The target was a WapI family immunity protein from Gammaproteobacteria. Its site was a largely helical surface bordered by a loop near the C-terminus, and the binder was a 112-residue nanobody (VHH).

Target sequence: MLFEVGVSNSEKLKIEIIGYEREATGEYYDDNWLSVKVSLSFGGFQGVFSAAFLTRDFHSFLPQLEQLYKSLKGTIKFETLEQQLEFTLTGDGKGNIELAGEAMDEAGPANLLKFYSSFDQTYLPSSISQLTKLCGKYPERGAL

Starting nanobody: EVQLVESGGGLVQAGGSLRLSCVASGINISGNLMAWYRQPPGNERDWVATIFLGFIPYADSVKGRFTVSRDNAKNTLYLQMNSLEPEDTATYYCWDQAANIWGQGTLVTVSS

Computed backbone of the complex, before any changes:
Amino acid sequence: MLFEVGVSNSEKLKIEIIGYEREATGEYYDDNWLSVKVSLSFGGFQGVFSAAFLTRDFHSFLPQLEQLYKSLKGTIKFETLEQQLEFTLTGDGKGNIELAGEAMDEAGPANLLKFYSSFDQTYLPSSISQLTKLCGKYPERGAL
Amino acid sequence: EVQLVESGGGLVQAGGSLRLSCVASGINISGNLMAWYRQPPGNERDWVATIFLGFIPYADSVKGRFTVSRDNAKNTLYLQMNSLEPEDTATYYCWDQAANIWGQGTLVTVSS
Repeated sequence: MLFEVGVSNSEKLKIEIIGYEREATGEYYDDNWLSVKVSLSFGGFQGVFSAAFLTRDFHSFLPQLEQLYKSLKGTIKFETLEQQLEFTLTGDGKGNIELAGEAMDEAGPANLLKFYSSFDQTYLPSSISQLTKLCGKYPERGAL
Repeated sequence: EVQLVESGGGLVQAGGSLRLSCVASGINISGNLMAWYRQPPGNERDWVATIFLGFIPYADSVKGRFTVSRDNAKNTLYLQMNSLEPEDTATYYCWDQAANIWGQGTLVTVSS
């Protein structure tokens, strides 16, 4: 299951969901870790790493992404509990979207990549469709 | 009380059609992310389709045969299932993201 932001294989953030780390046990965090593979290509830099992100990280971003597509204005943020990946999308109200973010290849002390890209609003519907599918396939299990 | 209730399941021959309903009470489903799942006998629950506003992704196994729609006035989610195959035999569940609740399920049996 894939969630992508960007314009091409050489200018793209990809998050591949492998699945839940474990069967539900009734413990919120244990039940909501998704095993992921993150791939980044920006300018002269490329990276691939494994991580664990919460279902909530994706579910909370979807309405933000739809709102940005509707209004084309403002800044929205994807962030993760262990801070291995975070990024913003900023719209100027005219259809220009700026991506800015940073990634660490491990949850502890790690190598840090800062990345930037720009694209237009026509690339957002694909990302929204992918994230909608992802949120449907990987529901949040239980509640805090 | 917040509740989802599925209905419309039954026995149908291969190539047939069924329409499932998921009626919500205690919540307004308009604009919510909702999904259909199915659980084949003896297997895990599988994702079928999701609806969020104008975005309606489907599992590859049902794409082109199944259609999701929503009637906000009736507070009801639908799954139209066409060209049914024996492999579609399952209990079908609806889910609402906002309330994080599931229906009780409705059984669909497709005979050859």

All structures and binding effects described here were computed rather than measured, so however reasonable they look, they remain predictions. Numbering runs sequentially along each chain and follows no antibody scheme.

In the starting model, the nanobody's CDR2 lay against the helices, with Phe52 and Leu53 at target Glu66, and Phe55 and Pro57 around target Thr132. Framework residues Tyr37 and Trp47 met target Gly136 and Lys137, while CDR3 reached target His59 and the loop from Pro139 to Gly142. Every mutant was made from the best nanobody so far, called the template.

## Mutant 1: p.Phe52Ile

Phe52 in CDR2, which rested against target Leu62 and Glu66, became isoleucine. The result was a large predicted loss. No reliable pose emerged, so the reason could only be inferred: a short, branched side chain may not cover the helix as a flat ring does.

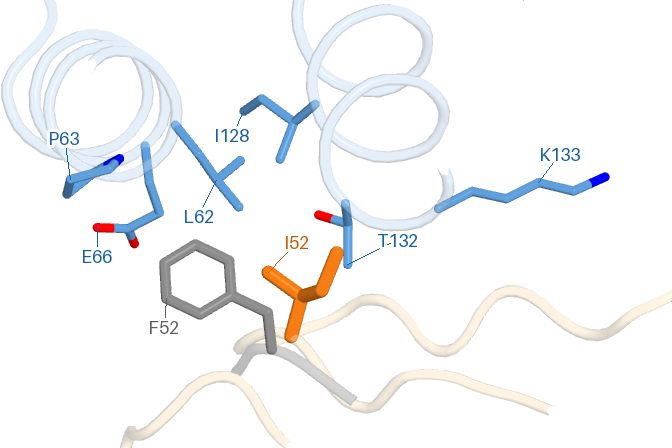
p.Phe52Ile near target Leu62 and Glu66, with the old side chain in gray, the new one in orange and target residues in blue. Each close-up shows one of several predicted models, with close polar atoms joined by dashes; the text follows the consensus of the predictions, so the two can differ.

## Mutant 2: p.Leu53Ile

Leu53 in CDR2 leaned on target Glu66 and was exchanged for its isomer, isoleucine. The modelled interaction became much weaker, and the binder's placement was uncertain. Since size and hydrophobicity hardly changed, branching next to the backbone may have been the difficulty.

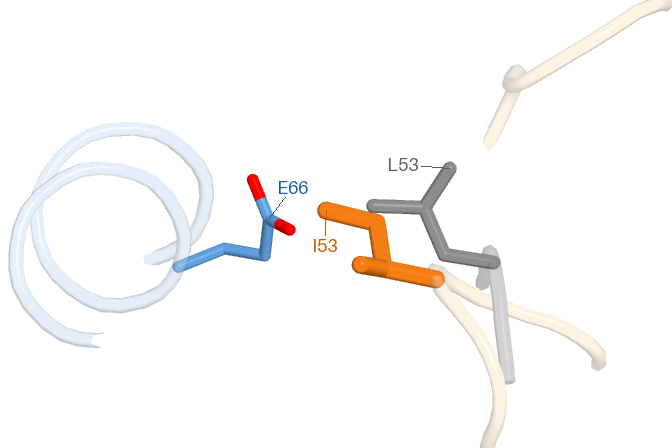
p.Leu53Ile beside target Glu66.

## Mutant 3: p.Phe55Trp

Tryptophan replaced Phe55, the CDR2 ring lying across target Pro125, Ile128, Ser129 and Thr132. A large predicted loss followed. The new contacts could not be established, but the double ring was perhaps too bulky for this stretch of helix.

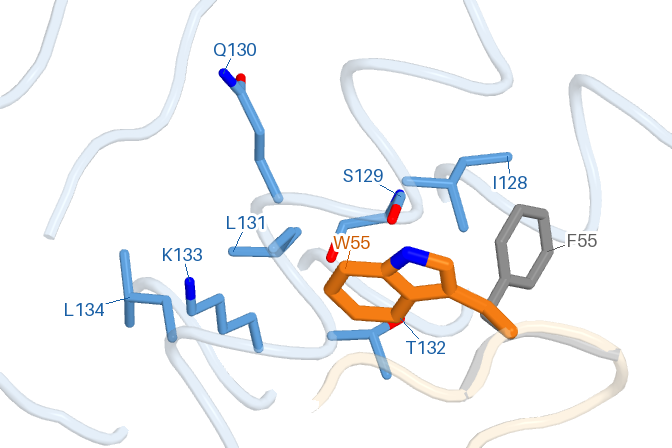
p.Phe55Trp with target Ile128, Ser129 and Thr132.

## Mutant 4: p.Pro57Arg

Pro57 in CDR2, in contact with target Thr132 and Lys133, was changed to arginine. This weakened the modelled interaction greatly and left no dependable pose. Losing proline's rigidity could have loosened CDR2, and a positive charge beside target Lys133 may have added repulsion.

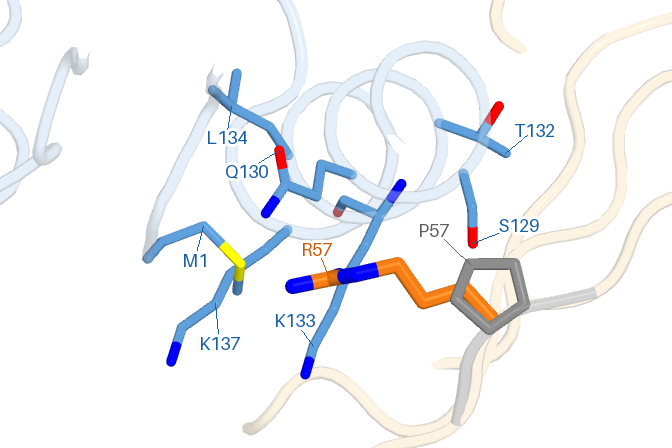
p.Pro57Arg near target Thr132, Lys133 and Lys137.

## Mutant 5: p.Phe55Asn and p.Asn100Ser

Phe55, on the target helix from Pro125 to Thr132, became asparagine. Asn100 in CDR3, hydrogen-bonded to the backbone of target Glu140 and Gly142, became serine. Together they gave a predicted loss.

Asn55 kept only target Thr132, and Ser100 merely grazed its former partners, although binder Phe52 picked up target Pro63. Reduced nonpolar coverage and the missing hydrogen bonds were both plausible causes, and their shares could not be separated.

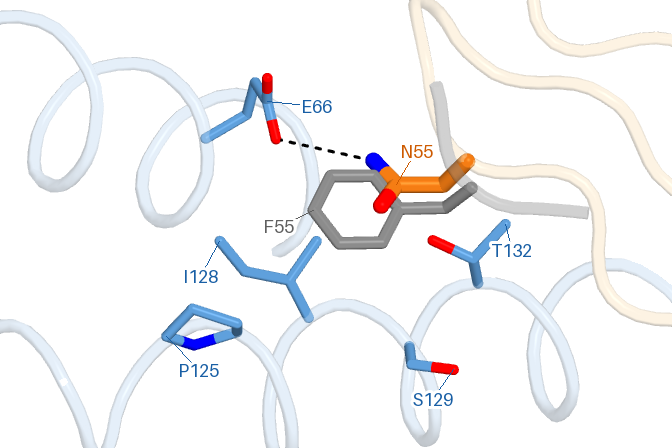
p.Phe55Asn with target Pro125, Ile128, Ser129 and Thr132.

## Mutant 6: p.Phe52Ile and p.Phe55Gln

Isoleucine replaced Phe52 at target Leu62 and Glu66, while glutamine replaced Phe55 over target Ile128 and its neighbors. The predicted loss was large, with no trustworthy pose. Because p.Phe52Ile alone had been very costly, this said little about glutamine.

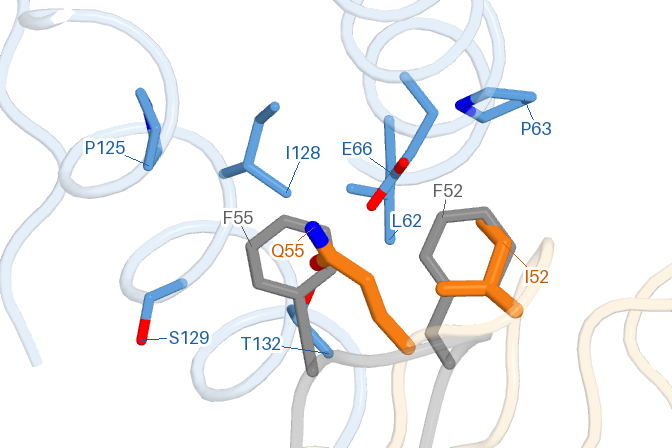
p.Phe52Ile and p.Phe55Gln among target Leu62, Glu66, Ile128 and Thr132.

## Mutant 7: p.Phe52Tyr

Phe52, against target Leu62 and Glu66, became tyrosine. The modelled interaction grew stronger, and this mutant became the template. Tyr52 touched the same residues, so the contacts did not explain the gain. Its hydroxyl may have suited the partly polar surroundings while the ring preserved the packing, but no new hydrogen bond was seen.

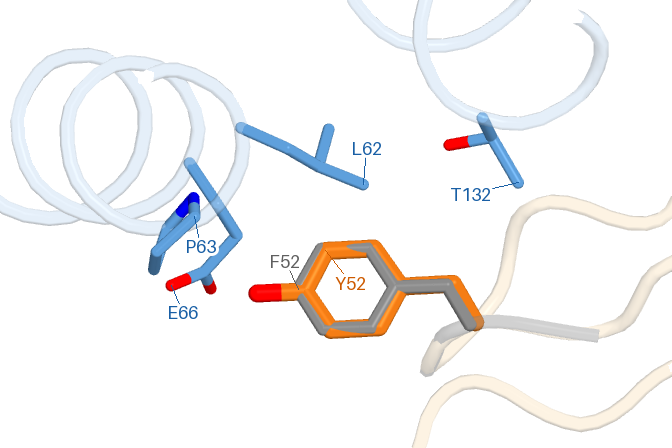
p.Phe52Tyr with target Leu62, Pro63, Glu66 and Thr132.

## Mutant 8: p.Leu53Phe

Phenylalanine replaced Leu53, whose partner was target Glu66. This brought a predicted gain and was carried forward alongside Tyr52. Phe53 still lay on Glu66, and binder Leu33 in CDR1 now met target Thr132. A flat ring may have covered the glutamate's carbon chain better, or shifted how the loops settled.

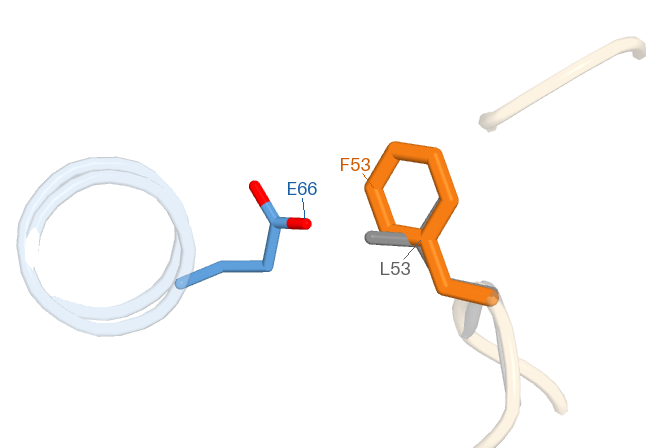
p.Leu53Phe beside target Glu66.

## Mutant 9: p.Tyr52Arg

Tyr52, which in this template touched target Thr132 as well as Leu62 and Glu66, became arginine. The modelled interaction was far weaker, and the complex could not be placed with confidence. Any attraction to Glu66 apparently failed to make up for the lost ring.

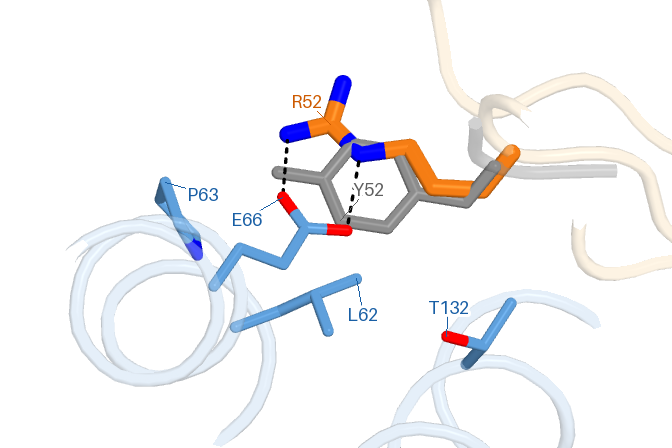
p.Tyr52Arg near target Leu62, Glu66 and Thr132.

## Mutant 10: p.Tyr52Thr and p.Phe55Asn

Threonine took the place of Tyr52 at target Leu62, Glu66 and Thr132, and asparagine that of Phe55 on the helix around target Ile128. A large predicted loss resulted, without a settled pose. Small polar side chains probably left both patches poorly covered, though neither mutation was tested alone.

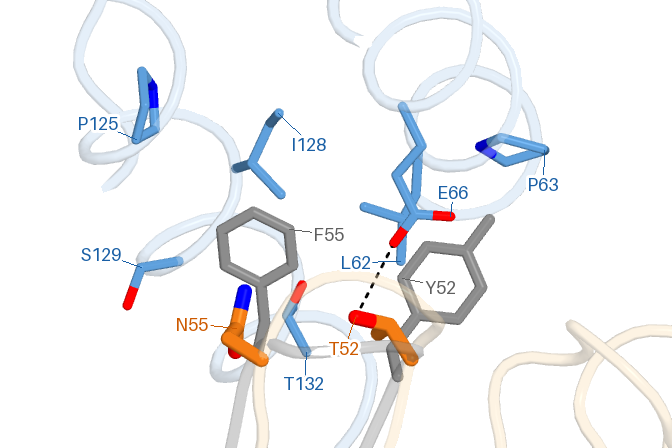
p.Tyr52Thr and p.Phe55Asn with target Leu62, Glu66, Ile128 and Thr132.

## Mutant 11: p.Ala35Leu and p.Tyr52His

Ala35 in CDR1, which just brushed target Gly136, became leucine, and Tyr52, on target Leu62, Glu66 and Thr132, became histidine. The modelled interaction weakened sharply, and the pose was unresolved. Leucine may have crowded the interface, histidine's smaller, more polar ring may have packed poorly, or both.

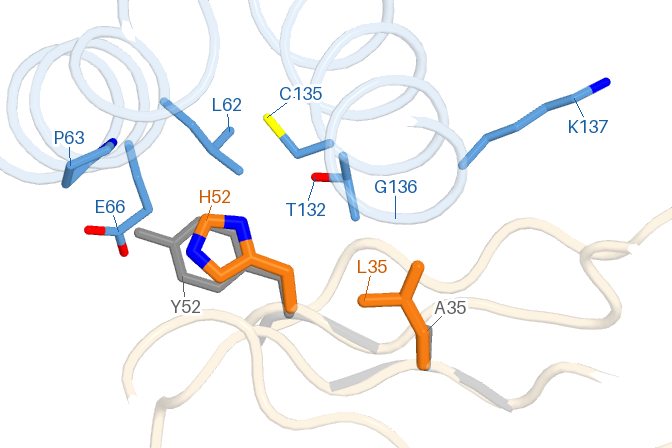
p.Ala35Leu and p.Tyr52His near target Leu62, Glu66, Thr132 and Gly136.

## Mutant 12: p.Leu33Gly

Leu33 in CDR1 rested on target Thr132 and was changed to glycine. The outcome was a large predicted loss, with no reliable contacts to inspect. Glycine removes the side chain and also frees the backbone, and either effect could have mattered.

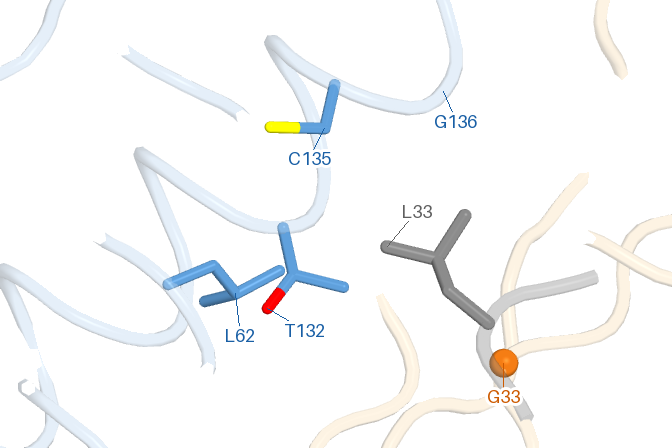
p.Leu33Gly with target Leu62, Thr132, Cys135 and Gly136.

## Mutant 13: p.Gly54Glu and p.Ala98Lys

Gly54 in CDR2 became glutamate, and Ala98 in CDR3 became lysine. Neither original residue had a persistent target contact. The pair produced a predicted gain, and both entered the template.

Glu54 formed a salt bridge with target Lys70, whereas Lys98 found no lasting partner. In the framework, Trp102 gained contact with target Pro139, and Tyr37 settled against target Gly136 while losing its hydrogen bond to the backbone of target Lys137. The new charge pair was an appealing explanation, but no mutant isolated it.

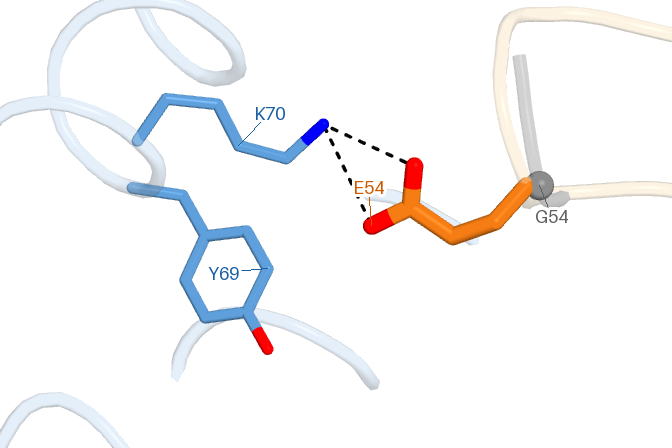
p.Gly54Glu beside target Tyr69 and Lys70.

## Mutant 14: p.Leu33Ala

Leu33, by now only skimming target Leu62, Thr132 and Cys135, became alanine. The modelled interaction was essentially unchanged, and the template kept leucine. Ala33 lightly touched target Leu62, and binder Tyr37 gained contact with target Pro139. This suggested that glycine's cost had come from flexibility or from lacking even a methyl group, although the two mutants had different templates.

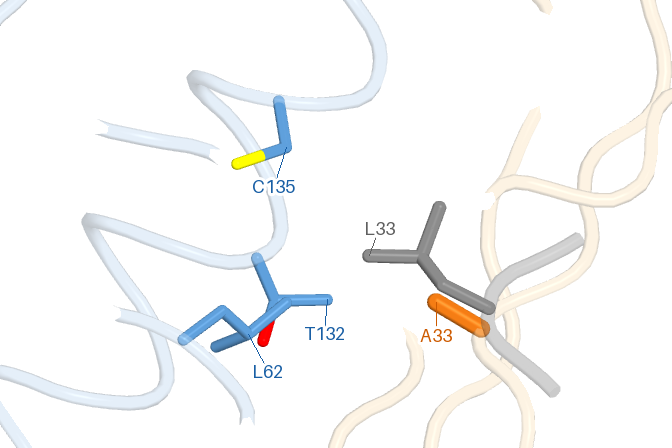
p.Leu33Ala with target Leu62, Thr132 and Cys135.

## Mutant 15: p.Leu33Phe

The same Leu33, in light contact with target Leu62, Thr132 and Cys135, became phenylalanine. A predicted loss followed.

The ring pressed against those residues and target Gly136, and binder Asp60 gained a salt bridge with target Lys133. However, binder Asn100 lost its hydrogen bond to the backbone of target Glu140, binder Trp102 left target Pro139, and binder Glu44 approached the like charge of target Glu23. The added bulk may have tilted the nanobody, improving local packing at the expense of the loop contacts.

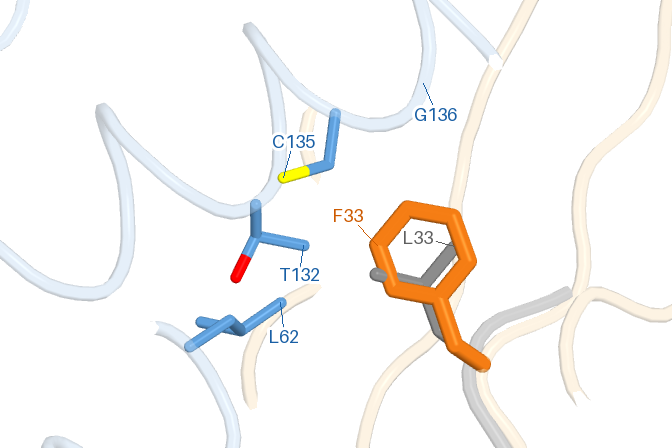
p.Leu33Phe with target Leu62, Thr132, Cys135 and Gly136.

## Mutant 16: p.Ile56Ala

Ile56 in CDR2, which had no consistent target partner, was changed to alanine. There was no clear predicted gain or loss, and the template stood. Ala56 also made no lasting contact, so this side chain probably contributed little to the interface.

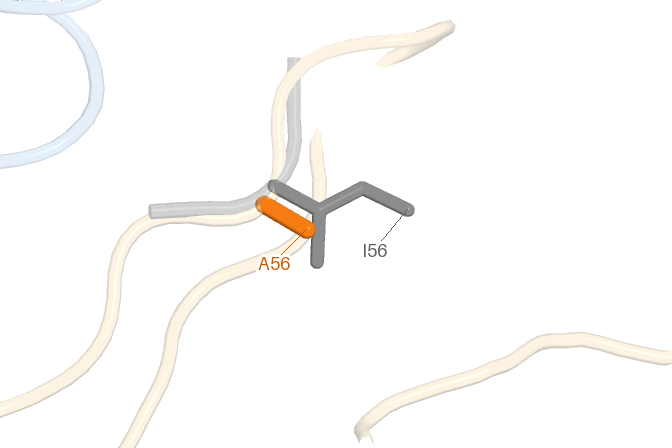
p.Ile56Ala, with no target residue near enough to be drawn.

## Mutant 17: p.Phe55Tyr

Tyrosine replaced Phe55, which now touched target Tyr69 along with Pro125, Ile128, Ser129 and Thr132. The modelled interaction stayed about as strong, and phenylalanine was retained.

Tyr55 kept these contacts except Tyr69. Binder Tyr37 regained its hydrogen bond to the backbone of target Lys137 but stopped packing against Gly136, and binder Trp102 lost target Pro139. A six-membered ring seemed to be what fitted here, with the hydroxyl adding no net benefit.

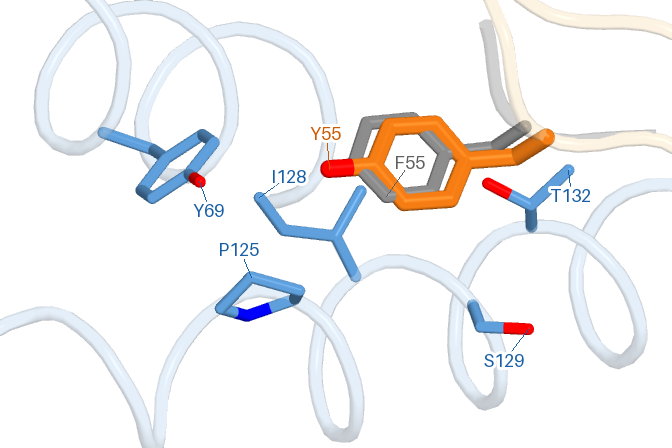
p.Phe55Tyr with target Tyr69, Pro125, Ile128, Ser129 and Thr132.

## The final design

The best design was mutant 13, carrying p.Phe52Tyr, p.Leu53Phe, p.Gly54Glu and p.Ala98Lys. It showed a large predicted gain over the starting nanobody, and its interface was modelled with confidence.

Final sequence: EVQLVESGGGLVQAGGSLRLSCVASGINISGNLMAWYRQPPGNERDWVATIYFEFIPYADSVKGRFTVSRDNAKNTLYLQMNSLEPEDTATYYCWDQKANIWGQGTLVTVSS

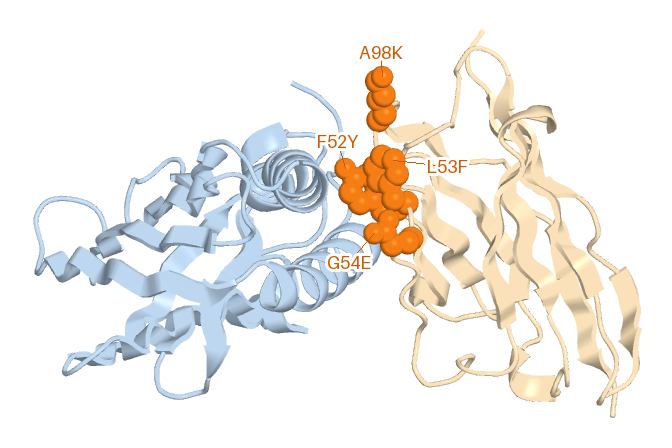
The whole final complex, with the target in pale blue, the binder in pale orange and the side chains that differ from the start as orange spheres.

## What this target wants

The predictions favored an aromatic CDR2 against the target's helices: tyrosine at binder position 52 on target Leu62 and Glu66, phenylalanine at 53 on target Glu66, and phenylalanine or tyrosine at 55 across target Pro125, Ile128, Ser129 and Thr132. Glutamate at 54, facing target Lys70, was favored in combination with binder Lys98. Proline was preferred to arginine at binder position 57, while leucine or alanine served at 33.

The best model also retained binder Tyr37 and Trp47 at target Gly136, binder Trp95 and Gln97 at target His59, and the hydrogen bonds from binder Asn100 to the target loop, though none of these was mutated alone.

On the binder, the predictions argued against losing the ring at 52, isoleucine at 53, tryptophan at 55, and glycine or phenylalanine at 33. Polar amides at 55 also fared poorly, but were seen only in double mutants. Overall, the models favored rings of the appropriate size over added bulk, with the contacts to the target's C-terminal loop kept intact.